# A Nanobody on a Helix and a Strand: Case Study of a CdiA-CT RNase A Domain Interface

The target is a bacterial CdiA-CT RNase A domain-containing protein from Candidatus Aeolococcus gillhamiae.

Target sequence: MELDGGLRLRRPMAVEPLAVYERRGDGHTVSRHCGTTPQAEAQRLREHPWLPATGSFPDVATAQRCVETCVALNRAKVERWRRGGRPRLAIGVTMDEVIGNELRRDRWEVGRPPLPATSVRVVLKRHRGYRSGFAVLTAYPVNQNGRHPLSIHP

Starting binder, a nanobody numbered sequentially from its first residue: QVQLVESGGGSAQPGGSLRLSCAVSGSLTRNTIVGWFRQAPGKQRELVARINNVDGSINYADSVKGRFTISRDNGWNTVYLQSNSLKPEDSAVYYCNVIRLNIRLGRAKSYWGQGTQVTVSS

Co-folded model of the target and the binder:
Amino acid sequence: MELDGGLRLRRPMAVEPLAVYERRGDGHTVSRHCGTTPQAEAQRLREHPWLPATGSFPDVATAQRCVETCVALNRAKVERWRRGGRPRLAIGVTMDEVIGNELRRDRWEVGRPPLPATSVRVVLKRHRGYRSGFAVLTAYPVNQNGRHPLSIHP
Amino acid sequence: QVQLVESGGGSAQPGGSLRLSCAVSGSLTRNTIVGWFRQAPGKQRELVARINNVDGSINYADSVKGRFTISRDNGWNTVYLQSNSLKPEDSAVYYCNVIRLNIRLGRAKSYWGQGTQVTVSS
């Protein structure tokens, strides 16, 4: 870590382009949560019976923006977590705009469409191969009214 | 509210340079993330460069690393993108983005400019 002027400032918590995590096998935000259709979301629920919901950002750029925002907003929590021993951390942010959708299992089972979402959940995993000390394992939109429990993704 | 006005776009020859500016009508603060995105015809909007003012980190798309530099002025009113060694593949509409964070509330507000066209001739 290099500091101009010789004084140490706060360390950057760089979020890589999300595709980097995907290519290195450290995350799946892009493949599972970017630009997916309602049909693809439904198929994901069919293939993963334990999954209570799945969501989709409209594109990778929106996902990237949301993840970076979420990490920046939760900087203190992420810094504390980095110094501890827990392997994963879940964090969230609420945006002032619709940034994607969420298909909940209970809605899918009765034929209802995905709900618009303004909130984002991000799951970090500890990973020494990144300067940040973490990888973005996954991120997805959530609908606040329907509360999205933290779920285990394969 | 916050308004963003991009300028500095236009035409360039391959290998040339352009400096894009984004004037912010409100003040930027340390609780912001600022950046540039671009969209070429038929393509999705993509990140070009971003400054996280919370921690000082800067990210670049791989396609622009070493050629483009994002910065902001000392007065916190303007975000720049110095775009060197331009290629025809850099032709796109470039958009400024500012995100204001409300840490206490766990909320963020996003602002976009109208865009400025960059065209690099072959």

Every structure and every outcome below is computed, read from a structure prediction model's view of the interface, and none has been tested by experiment.

## The CDR2 loop

The first round pairs two changes in CDR2, R50Q + D55S. In the starting design, which is the first working design, the binder's Arg50 lies against the target's Glu68 and forms a salt bridge with it. The binder's Asp55 rests on the target's Pro12, hydrogen-bonds to the backbone of Met13 and forms a salt bridge with Arg75. R50Q + D55S: predicted binding holds steady versus the working design, which stays as it was. Gln50 still hydrogen-bonds to Glu68, and Ser55 now sits against Met13, while the binder's Ser57 loses Pro12. Retained polar contact at Glu68 may help to offset the lost charge pairs, but the two changes cannot be judged separately.

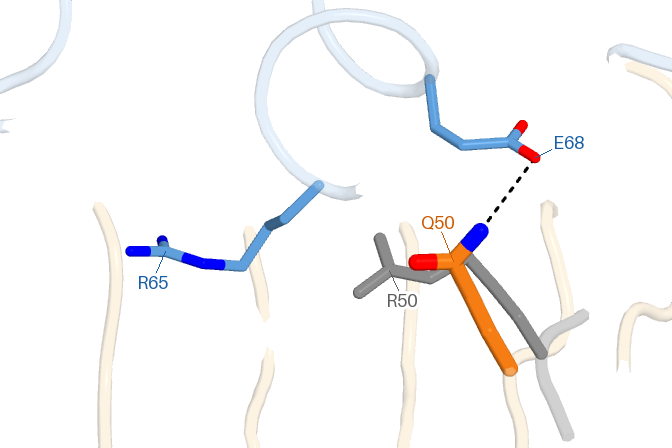
R50Q, with the old side chain in gray, the new one in orange and the target's Arg65 and Glu68 in blue. Each close-up shows one of several predicted models, with close polar atoms joined by dashes; only those that persist from model to model count as bonds in the text.

The next round returns to position 55 with D55I, replacing the same aspartate and its contacts with Pro12, Met13 and Arg75. One would expect the D55I variant to bind the target more tightly than the working design, and it becomes the new working design. Ile55 packs against the target's Met13 and Arg75. Two other binder contacts go: Phe37 with Ala61, and Ser57 with Pro12. A plausible reason is that a nonpolar side chain suits Met13 better than a charged one, by enough to outweigh the lost salt bridge.

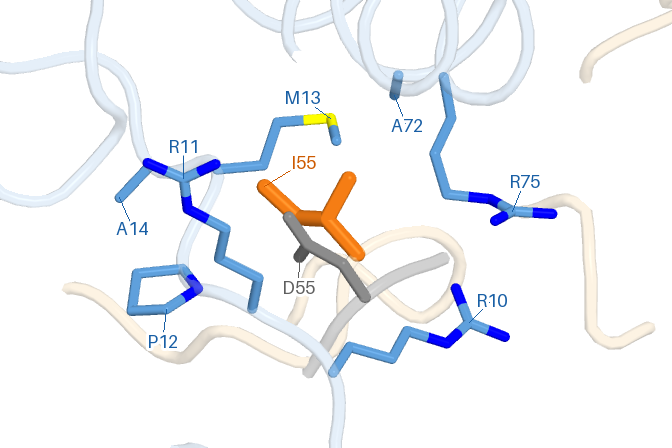
D55I beside the target's Met13, Ala72 and Arg75, with Arg10, Arg11, Pro12 and Ala14 also drawn.

## The CDR3 loop, from helix to strand

L101H moves to CDR3. The binder's Leu101 packs on Ala72 and Leu73, at the end of the target's helix. In terms of binding the target, L101H is predicted to make the binder far inferior to the working design, and it is not kept. His101 holds on to Leu73 but loses Ala72. The binder also settles in a shifted position, and Ile55 no longer reaches Arg75. The likely reason is polarity: histidine is a poorer partner than leucine for a nonpolar patch.

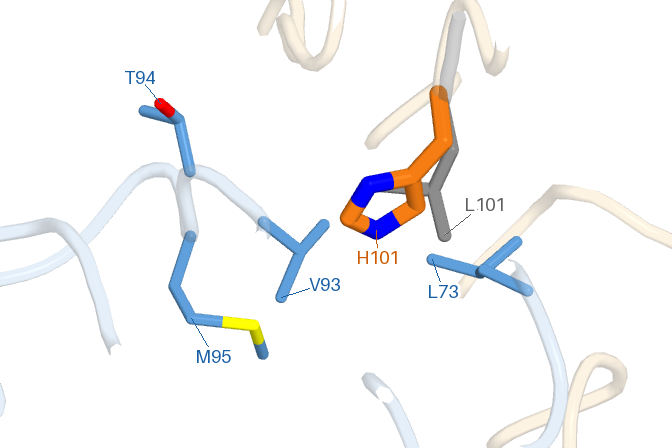
L101H, with the old binder laid onto the new pose, near the target's Leu73, Val93, Thr94 and Met95.

G106L puts a side chain where the binder has none. Gly106 meets the target through its backbone alone, in a hydrogen bond with the backbone of Thr94 on the target's strand. G106L: binding is predicted to deteriorate versus the working design, which stands. Leu106 gains contact with the target's Leu73, and the backbone bond to Thr94 survives, so the contacts alone do not account for the loss. Bulk is a reasonable suspect, since leucine needs room that glycine does not.

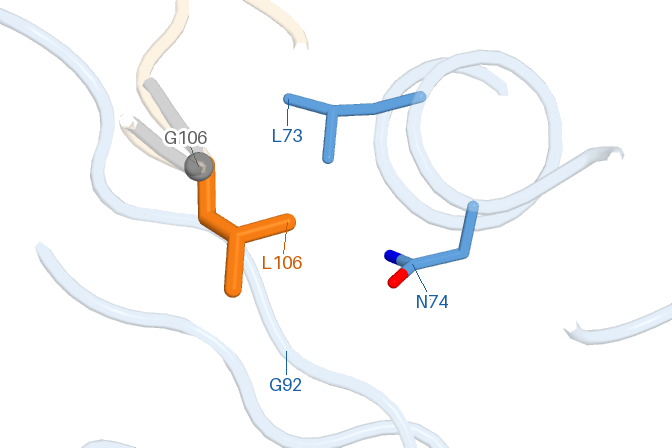
G106L, drawn with the target's Leu73, Asn74 and Gly92.

N97P lies near the start of CDR3, where the binder's Asn97 makes only glancing contact with the target's Arg65. One would expect the N97P variant to bind the target more weakly than the working design, so asparagine stays. Pro97 has no lasting contact with the target, and the whole pose moves. Ile55 loses Arg75, Ile99 loses Arg65 and Ala108 loses Met95. Because proline restricts the backbone, it may hold the loop in a less suitable shape, which would explain why losses appear so far from the change itself.

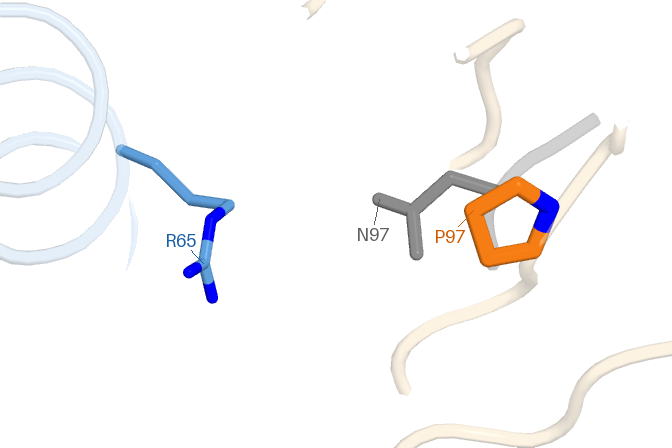
N97P and the target's Arg65.

## Where CDR1 meets CDR2

Two changes arrive together in T32D + V54A. The binder's Thr32, in CDR1, has no steady contact with the target; Val54, in CDR2, packs on the target's Ala72. In terms of binding the target, T32D + V54A presumably makes the binder superior to the working design, and both changes are carried forward. Asp32 still touches nothing steadily, and Ala54 keeps its place on Ala72. The pose shifts, however. Ile55 gains a backbone-to-backbone hydrogen bond with the target's Ala14 but gives up Arg75, and Ile99 gives up Arg65. Arg50 trades its salt bridge with Glu68 for a place against Arg65, a residue of like charge. The new backbone bond may contribute to the gain, but nothing here shows which change matters.

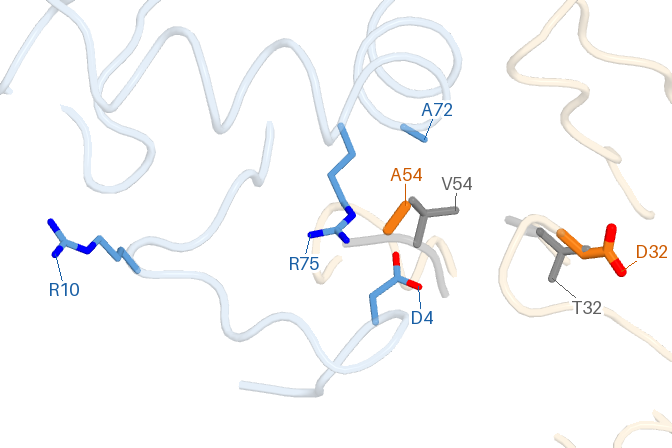
V54A and T32D, with the target's Asp4, Arg10, Ala72 and Arg75.

## Along CDR3 again

G106L now appears in this new setting, where Gly106 still pairs with Thr94 through backbone alone. G106L: predicted binding again deteriorates versus the working design, and glycine remains. As before, Leu106 packs on the target's Leu73 and keeps the bond to Thr94. Elsewhere, the binder's Arg30 comes close to the target's Arg10, a like charge, while Arg50 regains its salt bridge with Glu68. The same result in two different backgrounds strengthens the inference that a large side chain is poorly accommodated here.

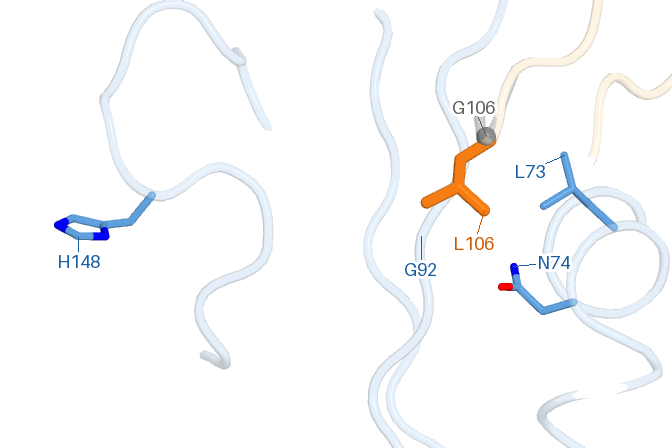
G106L in the newer background, with the target's Leu73, Asn74, Gly92 and His148.

N102D concerns a CDR3 residue at the margin, since the binder's Asn102 only grazes the target's Leu73. One would expect the N102D variant to bind about as tightly as the working design, which is left unchanged. Asp102 grazes Leu73 just as lightly. Phe37 gains contact with Arg65, and Arg50 gains a hydrogen bond to Thr69, without any clear predicted benefit. With so little contact at this position, a new charge probably has little to act on.

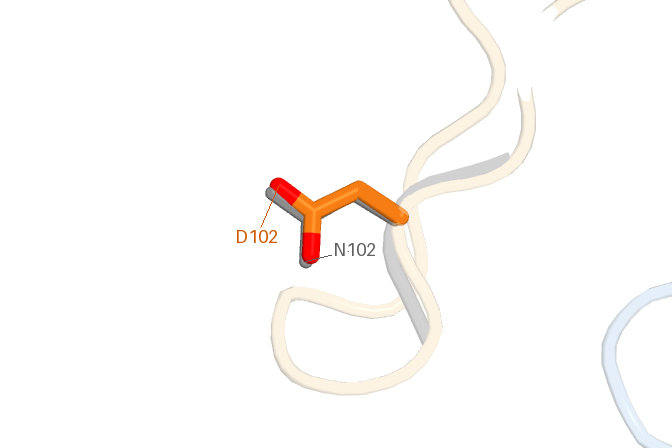
N102D, where no target residue is close enough to be drawn.

L101A tests the same leucine as before, still packed on the target's Ala72 and Leu73, this time with a smaller nonpolar replacement. In terms of binding the target, L101A is predicted to leave the binder far inferior to the working design, and leucine stays. Ala101 reaches Leu73 but not Ala72, and Ile55 loses its backbone bond with Ala14. Size is the likely reason. Histidine has bulk but is polar, alanine is nonpolar but small, and neither replaces leucine in the predictions.

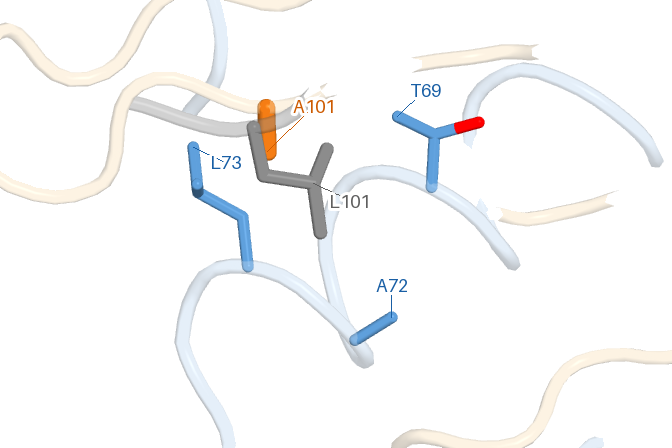
L101A against the target's Ala72 and Leu73, with Thr69 nearby.

A108G falls on the stretch of CDR3 that runs beside the target's strand. The binder's Ala108 forms backbone-to-backbone hydrogen bonds with Thr94 and Asp96. A108G: binding is predicted to deteriorate versus the working design, so alanine is retained. Gly108 keeps both bonds. Phe37 gains Arg65, Gln44 gains Asp59 and Arg50 recovers its salt bridge with Glu68, but Ile55 loses both its contact with Glu68 and its backbone bond with Ala14. The local contacts do not explain the result; glycine's greater flexibility may make this stretch less ready to pair with the strand.

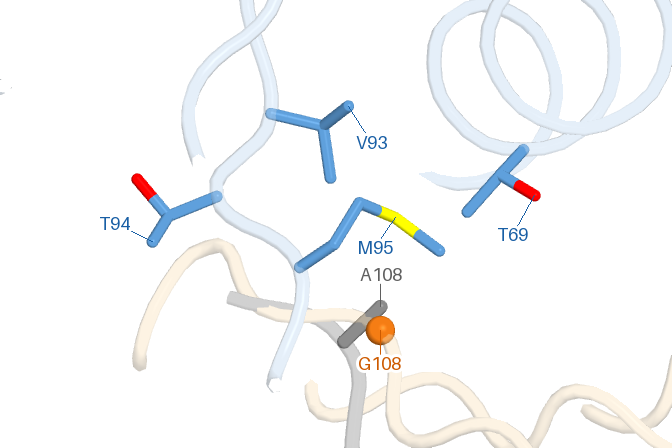
A108G beside the target's Thr94 and Met95, with Thr69 and Val93 also drawn.

## The CDR2 loop and its neighbors

I55D restores the original residue at position 55, now in the current background. Here the binder's Ile55 packs on the target's Met13, Glu68, Val71 and Ala72, and its backbone bonds with that of Ala14. One would expect the I55D variant to bind the target more weakly than the working design, which keeps its isoleucine. Asp55 forms a salt bridge with Arg75 and lies against Arg10, and the pose shifts. Arg50 regains its salt bridge with Glu68, Ile33 gains Ala72 and Ile99 gains Arg65, whereas Ala54 loses Ala72. The likely lesson is that the charge pair does not repay the nonpolar contact given up.

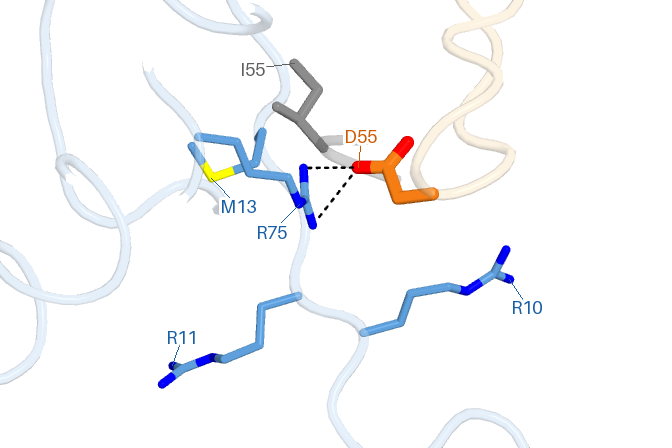
I55D, with the old binder laid onto the new pose, near the target's Arg10, Arg11, Met13 and Arg75.

N59F + R107Y joins a CDR2 change to one in CDR3. The binder's Asn59 makes slight contact with the target's Glu68, and Arg107 packs on Thr94. In terms of binding the target, N59F + R107Y presumably makes the binder on par with the working design, and neither change is adopted. Phe59 has no steady contact, while Tyr107 spreads over Thr94, Met95 and Asp96. The pose moves, and Leu47 now meets Arg65. Tyrosine's broad aromatic surface may offset a cost elsewhere, but the pairing hides the effect of each change.

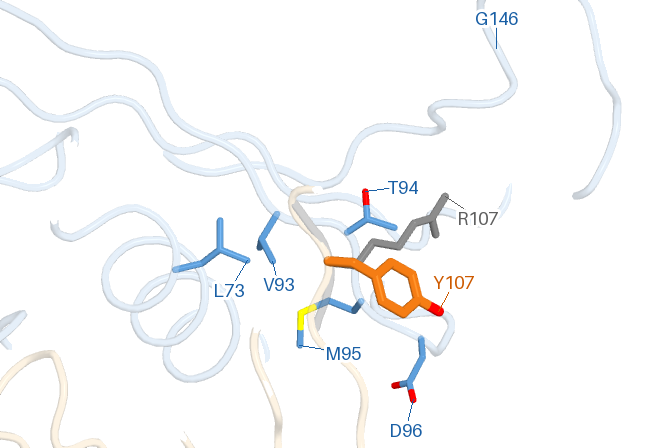
R107Y, with the target's Thr94, Met95 and Asp96, and Leu73, Val93 and Gly146 around them.

A54D places a charge next to Ile55, where the binder's small Ala54 rests on the target's Ala72. A54D: binding is predicted to deteriorate sharply versus the working design, and alanine stays. Asp54 forms a salt bridge with Arg75 but abandons Ala72. Arg50 returns to Glu68, with its salt bridge, and leaves Arg65; Gln44 gains Asp59, and Ile33 loses Thr69. A charged group is probably a poor substitute for a small nonpolar one beside Ala72, even with an arginine within reach.

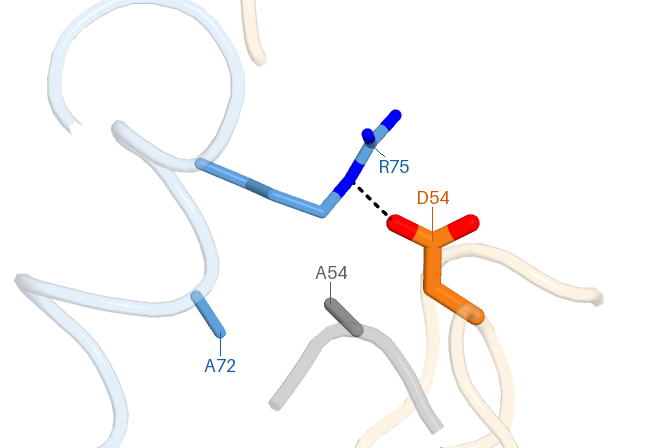
A54D with the target's Ala72 and Arg75.

## The turn of CDR3

L105G strips the side chain from a CDR3 residue that has no steady contact with the target. One would expect the L105G variant to bind about as tightly as the working design, which remains as it was. Gly105 also makes no steady contact, although the pose shifts somewhat. Since the leucine side chain was not engaged with the target, its removal plausibly costs little.

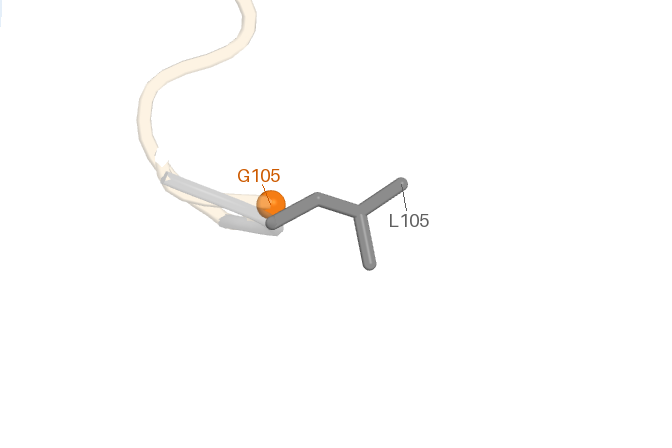
L105G, where no target residue is close enough to be drawn.

G106H gives the neighboring glycine, still bonded to Thr94 through its backbone, an aromatic, polar side chain. In terms of binding the target, G106H presumably makes the binder inferior to the working design, so glycine is kept. His106 packs on the target's Leu73 and preserves the Thr94 bond. Arg50 moves from Arg65 to a salt bridge with Glu68, Ser57 gains Ala14, and Ile55 loses Glu68. Histidine and leucine differ in polarity but are both much larger than glycine, so size remains the simplest inference.

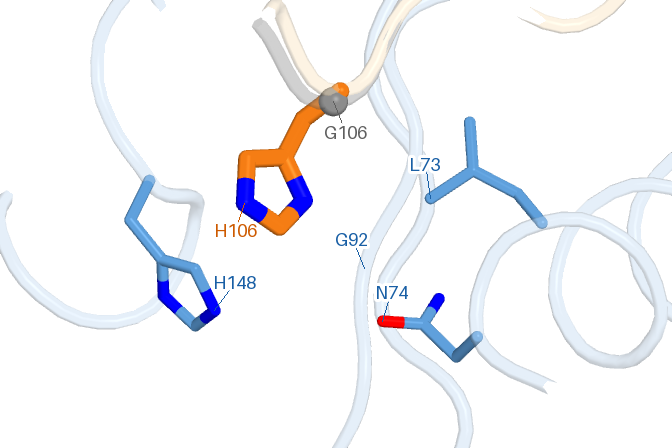
G106H, drawn with the target's Leu73, Asn74, Gly92 and His148.

## CDR1, CDR2 and the end of CDR3

N31D is a single change in CDR1, at an asparagine with no steady contact with the target. N31D: predicted binding improves over the working design, and Asp31 is carried forward. It forms a salt bridge with the target's Arg75. Phe37 also gains Arg65, and Arg50 gains a hydrogen bond to Thr69, while Lys109 no longer packs on Asp96. Opposite charges offer a natural explanation. Unlike an aspartate at 54 or 55, this one reaches Arg75 without displacing a nonpolar contact.

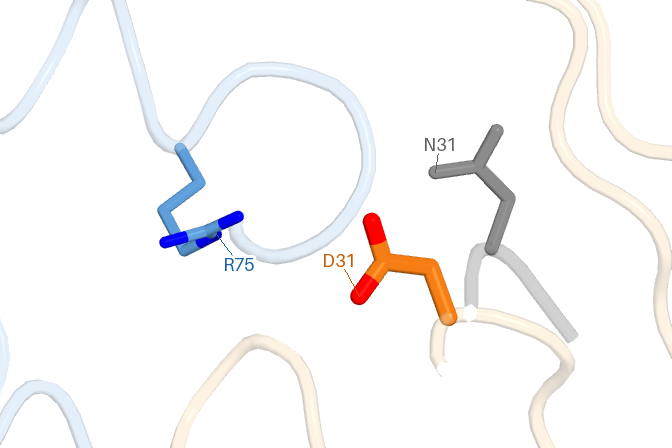
N31D and the target's Arg75.

I55V trims the binder's Ile55, which packs on the target's Met13, Glu68, Val71 and Ala72 and shares a backbone bond with Ala14. One would expect the I55V variant to bind the target more weakly than the working design, and isoleucine stays. Val55 keeps Val71 and Ala72 but loses Met13, Glu68 and the backbone bond. Phe37 also loses Arg65, and Arg50 loses its hydrogen bond to Thr69. Valine is just as nonpolar in character but shorter, so reduced reach is the probable cause.

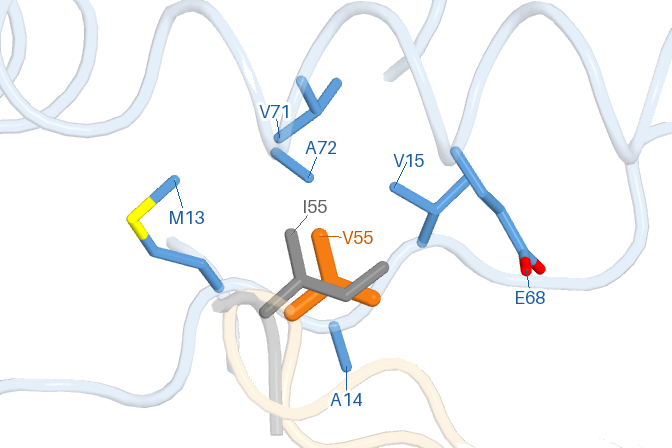
I55V among the target's Met13, Ala14, Glu68, Val71 and Ala72, with Val15 also drawn.

K109R exchanges one positive residue for another near the end of CDR3, where the binder's Lys109 forms a salt bridge with the target's Asp96. In terms of binding the target, K109R presumably makes the binder on par with the working design, which keeps its lysine. Arg109 only brushes Asp96. The preserved positive charge may be enough here, though the contacts do not show why the weaker engagement costs nothing.

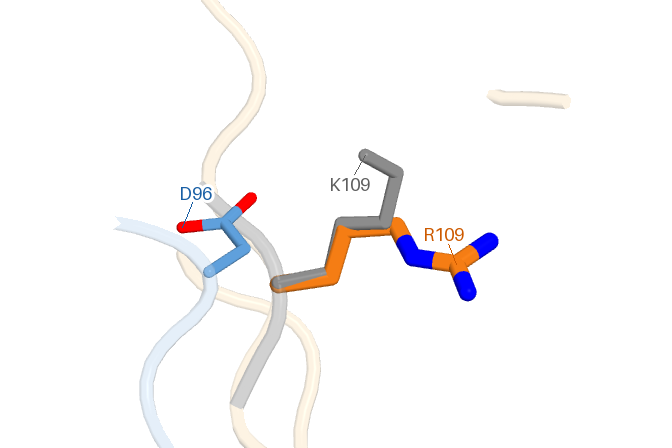
K109R and the target's Asp96.

The overall best design is therefore the starting nanobody with N31D + T32D + V54A + D55I. It is predicted to bind far better than the start, and the model is confident in its interface.

Final binder sequence: QVQLVESGGGSAQPGGSLRLSCAVSGSLTRDDIVGWFRQAPGKQRELVARINNAIGSINYADSVKGRFTISRDNGWNTVYLQSNSLKPEDSAVYYCNVIRLNIRLGRAKSYWGQGTQVTVSS

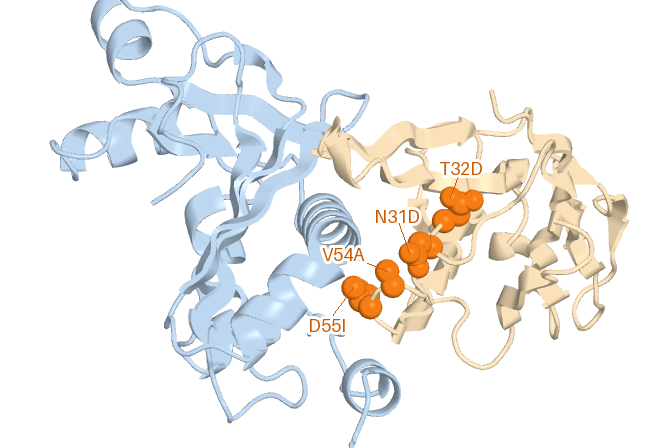
The whole final complex, with the target in pale blue, the binder in pale orange and the side chains that differ from the start as orange spheres.

## What this target wants from a binder

The predictions favor a nonpolar core against the target's helix. Position 55 wants isoleucine, long enough to reach Met13 as well as Val71 and Ala72; valine falls short, and aspartate does worse despite its salt bridge. Position 101 wants leucine, with both size and nonpolar character, to cover Ala72 and Leu73. Position 54 suits a small nonpolar residue and not aspartate, though alanine's advantage over valine is unproven because it arrived with T32D.

Charge helps where it costs no nonpolar contact. Aspartate at 31 pairs with the target's Arg75 and is favored on its own evidence, while the value of aspartate at 32 remains unresolved.

Along the target's strand, backbone pairing with Thr94 and Asp96 calls for restraint. Position 106 favors glycine over leucine or histidine, and position 108 favors alanine over glycine. Proline at 97 is best avoided.

Other positions look more forgiving: 102 accepts aspartate, 105 accepts glycine and 109 accepts arginine, all without clear gain or loss. Positions 50, 59 and 107 were altered only in pairs, so their separate preferences stay open.